The target is a ribonuclease from Actinomycetes, one of the enzymes that cut RNA; the stretch used here may be one domain of the full protein. The binder is an antibody Fv, the paired heavy and light variable domains. Every structure and every outcome below comes from computation, and none of it has been tested at the bench.

Target sequence: MQTRQRPRRLWAKRLGVTASVFVSALGISALTTPANASTYDSCTVSGCSAARSANSIWQSDGYPGTRGWYDWPDGQCNFAGGTYYNNDGQLPAGDSFQEYDVYPRACGAHRDAYRIVVDLDTGEVWYSPDHYSDFYHL

Starting binder, heavy and light chains: VH: EVQLQQSGPELVKPGASVKMSCKASGYDISKYAIHWVKQKPGQGLEWIGFIKPSYDDSKYNEKFKGKATLTSDKSSSTAYMELSSLTSKDSAVYYCARLERKTQAFHYWGQGTTLTVSS VL: DVLMTQTPLSLPVSLGDQASISCRSSQSVVDNDDDNMLEWYLQKPGQSPKLLIYKASNRASGVPDRFSGSGSGTDFTLKISRVEAEDLGVYYCFQGLQQPLTFGGGTKLEIK

Residues are numbered sequentially along each chain, so antibody positions may differ from the usual schemes.

The site on the target has two different halves. One is made of loops: a stretch from N36 to T39, and a longer one from N86 to A93 with D88, G89 and Q90 near its middle. The other is more charged, with E99, R67, R111, R115 and H131 close to one another, and Y84 and Y85 lying between the halves.

In the starting model, the heavy chain covers the loops. Its F50 rests against N87, G89 and A93, its D57 hydrogen-bonds to the backbone of A93, and its R101 forms a salt bridge with D88. The light chain takes the charged half, where N32, D33 and D34 meet E99 and the arginines, while L97, Q98 and Q99 reach Y85 or N87. This design is the first running best, and each round changes one or two residues of whichever design holds that place.

What happens when heavy position 55 goes from Y to H and light position 101 from L to F? Heavy Y55, in the second heavy loop (CDR-H2), packs against the target's W11. Light L101, in the third light loop (CDR-L3), only grazes N87. With both replacements the binder is less likely to bind, by the model, so the running best stays. H55 now has just a slight contact with N36, while F101 packs on N87. Nearby, heavy K31 loses N36, and heavy H35 trades its bond to the backbone of N87 for one to D88. Histidine is smaller and more polar than tyrosine, which may suit W11 less well, but the two changes can't be separated.

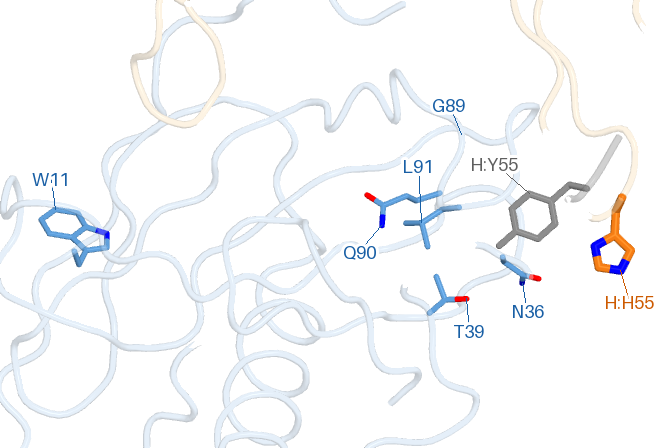
Heavy Y55H with target residues W11, N36, T39, G89, Q90 and L91; the old side chain is gray, the new one orange and the target blue. Here and below, any dashes link polar atoms that lie close in one sampled model; some don't hold up in repeat predictions, and the text doesn't count them.

Can the first heavy loop (CDR-H1) take a long charged side chain? In this round heavy position 33 goes from A to K, and light position 34, in CDR-L1, goes from D to Q. Heavy A33 packs on D88 and its backbone hydrogen-bonds to the same residue; light D34 forms a salt bridge with R67. The pair is much less likely to bind, by the model, and is dropped. The model doesn't settle on a reliable placement, so there are no new contacts to read. Neutral glutamine can't keep a salt bridge with R67, which may be part of the loss, though lysine's extra bulk could matter as well.

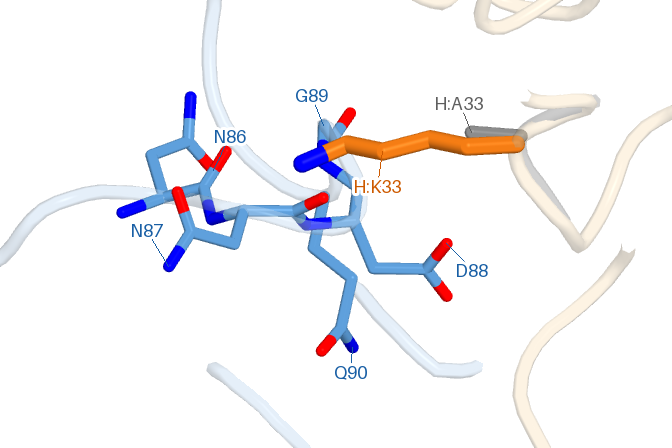
Heavy A33K, laid onto the earlier design's pose, with target residues N86, N87, D88, G89 and Q90.

Do positions at the edge of the contact matter? Heavy position 58, in CDR-H2, changes from S to D, and light position 101 from L to A. Before the change, S58 has only a faint contact with A93, and L101 a similar one with N87. The double replacement is much less likely to bind, according to the model, and the running best holds. No dependable pose comes out of it. Such light contacts don't account for so large a drop, and the round can't say which change is behind it.

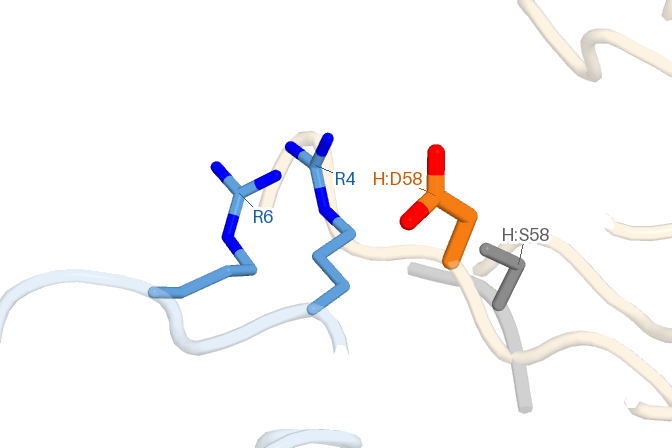
Heavy S58D with target residues R4 and R6.

What if heavy position 52 swaps a charged side chain for an aromatic one, K to F? K52, in CDR-H2, packs on G89 and hydrogen-bonds to that residue's backbone. With F there, the design is more likely to bind, by the model, and becomes the running best. F52 packs on both G89 and Q90, though the hydrogen bond is gone and neighboring Y55 loses its contact with W11. Lysine's positive charge had no acidic partner among its contacts, so giving it up may cost little here.

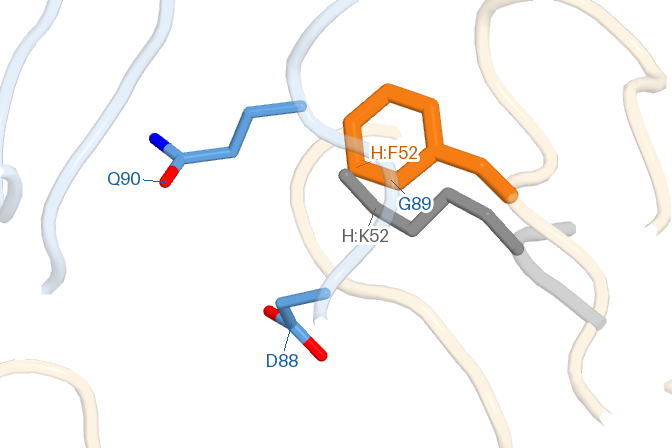
Heavy K52F with target residues D88, G89 and Q90.

Would a different greasy side chain do as well at heavy 52? This round puts L in place of the new F, and also changes light position 33, in CDR-L1, from D to Q. F52 packs on G89 and Q90. Light D33 has a fuller role: salt bridges with R111 and R115 and a hydrogen bond to H131, despite sitting close to the like charge of E99. Together the replacements make binding much less likely in the model's estimate, and neither is kept. The predicted pose is too uncertain to give new contacts. Glutamine has no charge to offer the two arginines, a plausible part of the cost, but leucine's share is unknown.

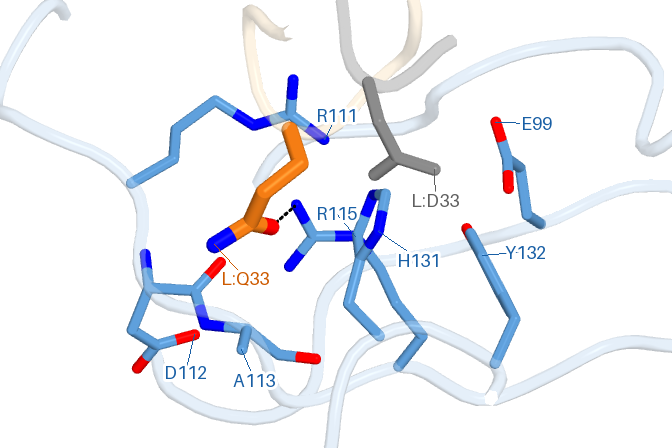
Light D33Q with target residues E99, R111, D112, A113, R115, H131 and Y132.

How much can rest on a residue that hardly meets the target? Heavy position 32, in CDR-H1, goes from Y to N, with nothing else altered. Y32 makes only a marginal contact with D88. Even so, the variant is much less likely to bind, by the model, and the running best is unchanged. Again there is no trustworthy placement to examine. The contacts don't explain the size of this drop; what they do show is that a short contact list doesn't make a position free to change.

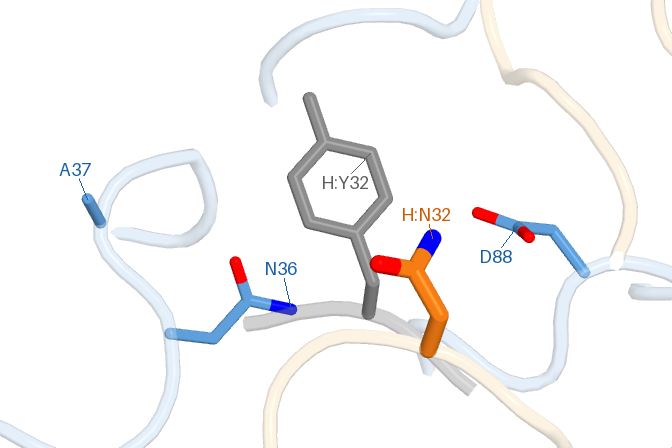
Heavy Y32N with target residues N36, A37 and D88.

Can the heavy chain do without two of its charged side chains? Heavy position 57, in CDR-H2, changes from D to G, and heavy position 101, in CDR-H3, from R to W. D57 packs on A93 and hydrogen-bonds to its backbone, while R101 holds a salt bridge with D88 and packs on Q90. The combination is predicted to be much less likely to bind, so both originals remain. The model finds no pose it can stand behind. Tryptophan can't form a salt bridge with D88, and glycine has no side chain to reach A93, so either loss might contribute.

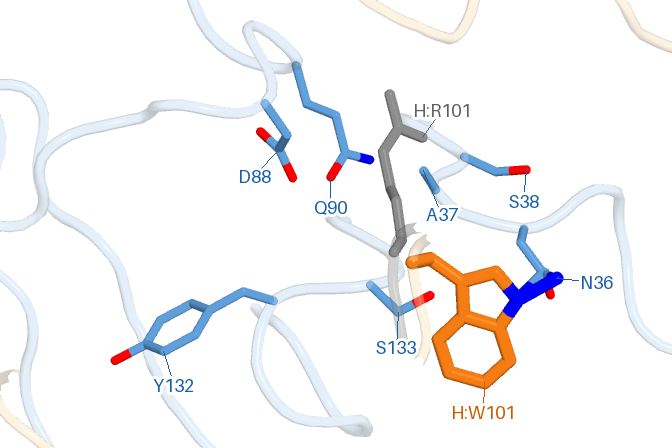
Heavy R101W with target residues N36, A37, S38, D88, Q90, Y132 and S133.

Are close relatives of leucine interchangeable in CDR-L3? Light position 97 goes from L to I and light position 101 from L to V. L97 packs on Y85, and its backbone hydrogen-bonds to N87; L101 just brushes N87. The pair is much less likely to bind, by the model, and is set aside. Once more the modelled complex is too unsure to yield contacts. All of these side chains are nonpolar, so a change in chemical character doesn't explain the result. Shape may matter, but these contacts can't show it.

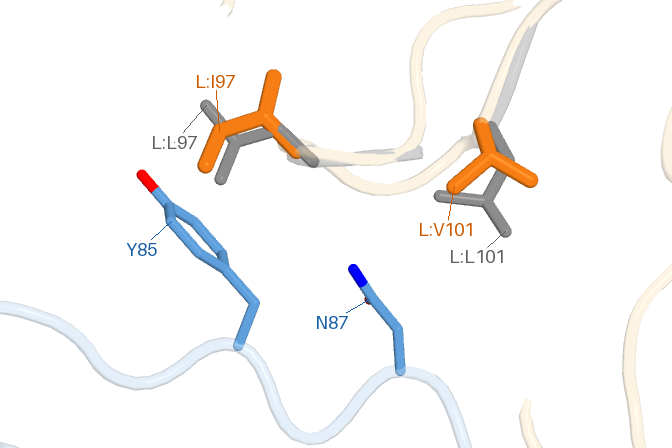
Light L97I and L101V, laid onto the earlier design's pose, with target residues Y85 and N87.

What is light Q98 worth? This CDR-L3 residue packs on Y85, and the round replaces it with G, the smallest choice available. The model sees practically no change in the likelihood of binding, so the running best keeps its glutamine. G98 has only a faint contact with Y85. The other light-chain contacts are not reported as changed, which may be why losing this one matters so little.

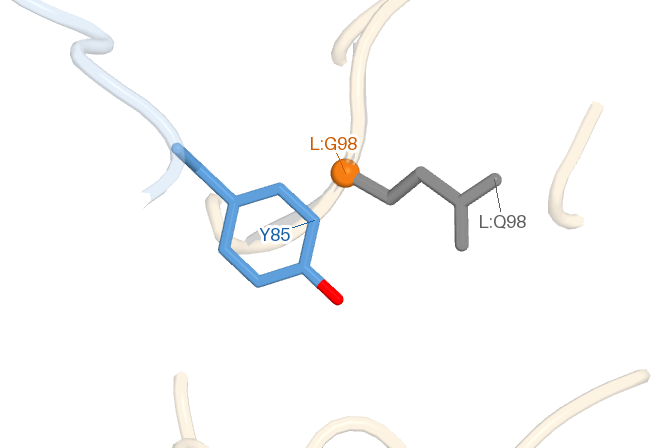
Light Q98G, with the old binder laid onto the new pose, and target residue Y85.

What if two neighboring aromatics in CDR-H2 go at once, F to H at heavy position 50 and F to L at heavy position 52? F50 packs on N87, G89 and A93, and F52 on G89 and Q90. Without them the design is much less likely to bind, by the model, and the running best stands. There is no confident pose to compare. Both replacements give up a phenylalanine that lies against the loop, which could weaken the packing there, but the round doesn't divide the blame.

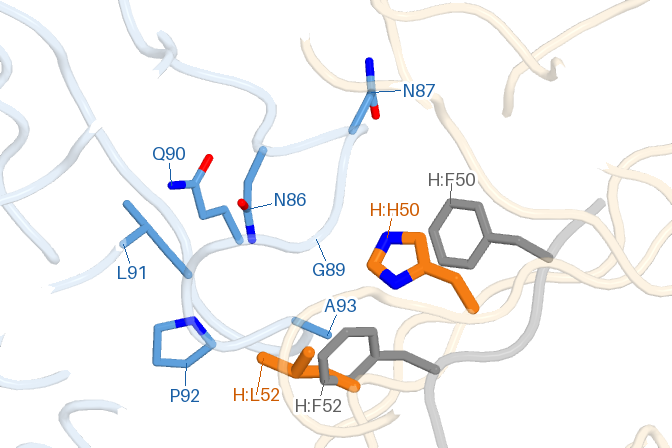
Heavy F52L and F50H with target residues N86, N87, G89, Q90, L91, P92 and A93.

Can a smaller polar residue stand in for light N32? Here light position 32, in CDR-L1, goes from N to S, while heavy position 27, in CDR-H1, goes from Y to T. N32 packs on G81 and E99, hydrogen-bonds to E99 and to the backbone of T83, and uses its own backbone to bond R111. Heavy Y27 has no steady contact with the target. The result is less likely to bind, by the model, and isn't carried forward. S32 keeps everything except the bond to T83, and heavy R101 picks up one to S38. Serine's shorter side chain may not reach T83, though a hidden effect of the heavy change can't be excluded.

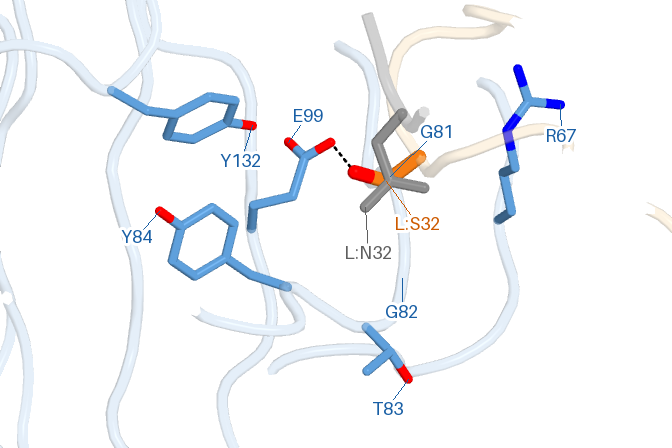
Light N32S with target residues R67, G81, G82, T83, Y84, E99 and Y132.

Can changes away from the main contacts matter? Heavy position 28, in CDR-H1, goes from D to S, and heavy position 54, in CDR-H2, from S to T. Neither original residue has a steady contact with the target. With both in place the design is more likely to bind, by the model, and both are carried forward in a new running best. S28 now packs on N36, while T54 still has no steady contact. Serine lacks aspartate's charge, which may make it easier to place beside N36, but the gain belongs to the pair.

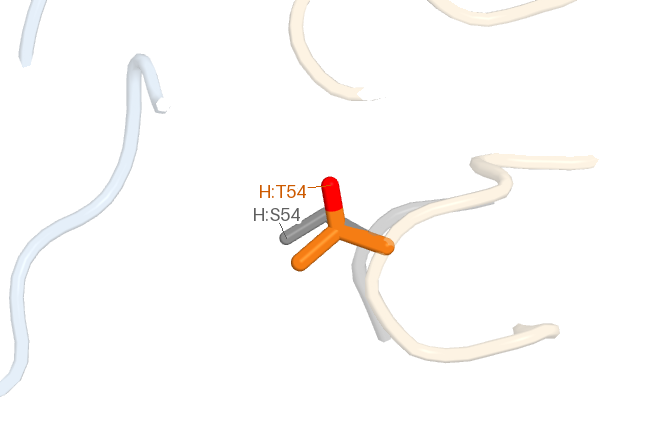
Heavy S54T, with the old binder laid onto the new pose; no target residue is close enough to be drawn.

Would a large aromatic serve better at light position 32? This round changes N to Y there and nothing else. In the current design, N32 hydrogen-bonds to E99 and to the backbone of T83, packs on G81 and E99, and bonds to R67 and R111 through its own backbone. The tyrosine version is less likely to bind, by the model, so asparagine stays. Y32 packs on more of the target, adding Y84 and Y132, and keeps the backbone bonds, but both side-chain hydrogen bonds are lost. Those polar contacts may be worth more here than the added surface.

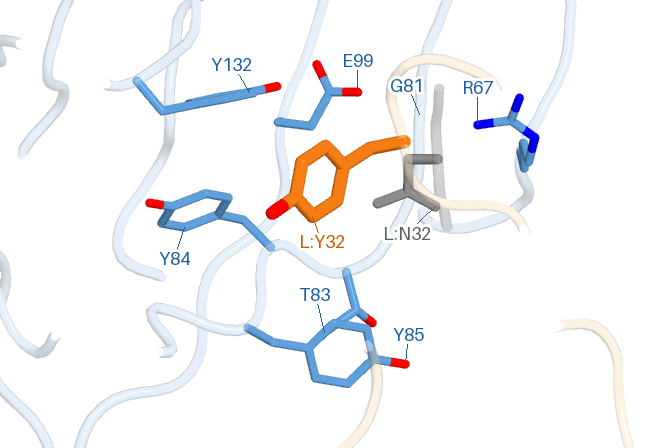
Light N32Y with target residues R67, G81, T83, Y84, Y85, E99 and Y132.

Does heavy position 52 need a side chain at all? F becomes G there, and light position 29, in CDR-L1, goes from V to L. F52 packs on G89 and Q90; light V29 has no steady target contact. The new version is more likely to bind, by the model, and takes over as the running best with both changes. G52 scarcely meets G89, but its neighbors do more: heavy P53 packs on Q90, and heavy T54 packs on T39 and hydrogen-bonds to the backbone of Q90. In exchange, A33 and H35 lose contacts with D88, and F50 loses N87. Glycine's small size may leave room for P53 and T54, although the light-chain change could also contribute.

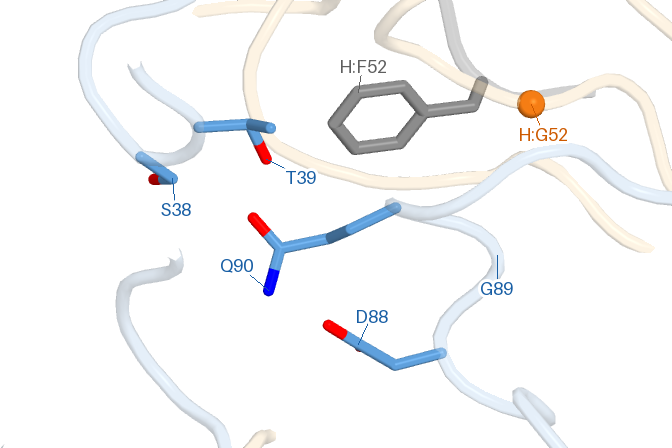
Heavy F52G with target residues S38, T39, D88, G89 and Q90.

That last version is the overall best, and the model rates it far more likely to bind than the starting design. It differs by D28S, K52G and S54T in the heavy chain and V29L in the light chain.

Final binder, heavy and light chains: VH: EVQLQQSGPELVKPGASVKMSCKASGYSISKYAIHWVKQKPGQGLEWIGFIGPTYDDSKYNEKFKGKATLTSDKSSSTAYMELSSLTSKDSAVYYCARLERKTQAFHYWGQGTTLTVSS VL: DVLMTQTPLSLPVSLGDQASISCRSSQSLVDNDDDNMLEWYLQKPGQSPKLLIYKASNRASGVPDRFSGSGSGTDFTLKISRVEAEDLGVYYCFQGLQQPLTFGGGTKLEIK

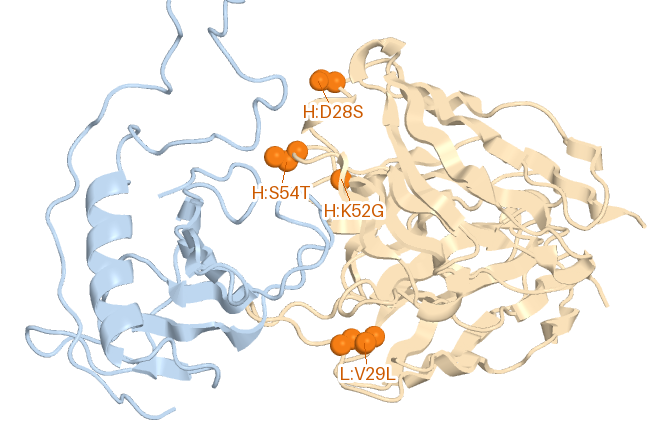
The whole final complex, with the target in pale blue, the binder in pale orange and the side chains that differ from the start as orange spheres.

What does this target want from a binder? On the loop from N87 to A93, the predictions favor a close-fitting heavy chain. In the final model, F50, P53 and Y55 supply nonpolar and aromatic packing, T54 and D57 hydrogen-bond to the loop's backbone, and R101 answers the negative charge of D88. Position 52 can be phenylalanine or, alongside the light V29L change, glycine. Leucine appeared there only in failing pairs, so its own effect is unknown.

On the charged half, the predictions favor a light chain that brings negative and polar groups. D33 pairs with R111 and R115, and D34 with R67; both were replaced only alongside other changes, so their importance is likely but not isolated. Asparagine at light 32 has firmer support: serine and tyrosine both did worse, and both lost the bond to the backbone of T83.

The predictions advise against changing heavy Y32 to asparagine, even though it hardly meets the target. They also give reason for caution with light L97 and L101, whose replacements never improved a design but were never tried alone. Light Q98 looks more forgiving, since glycine did about as well. Above all, they favor polar and charged partners where the target offers them, and small residues where a bulky one might keep its neighbors from the loop.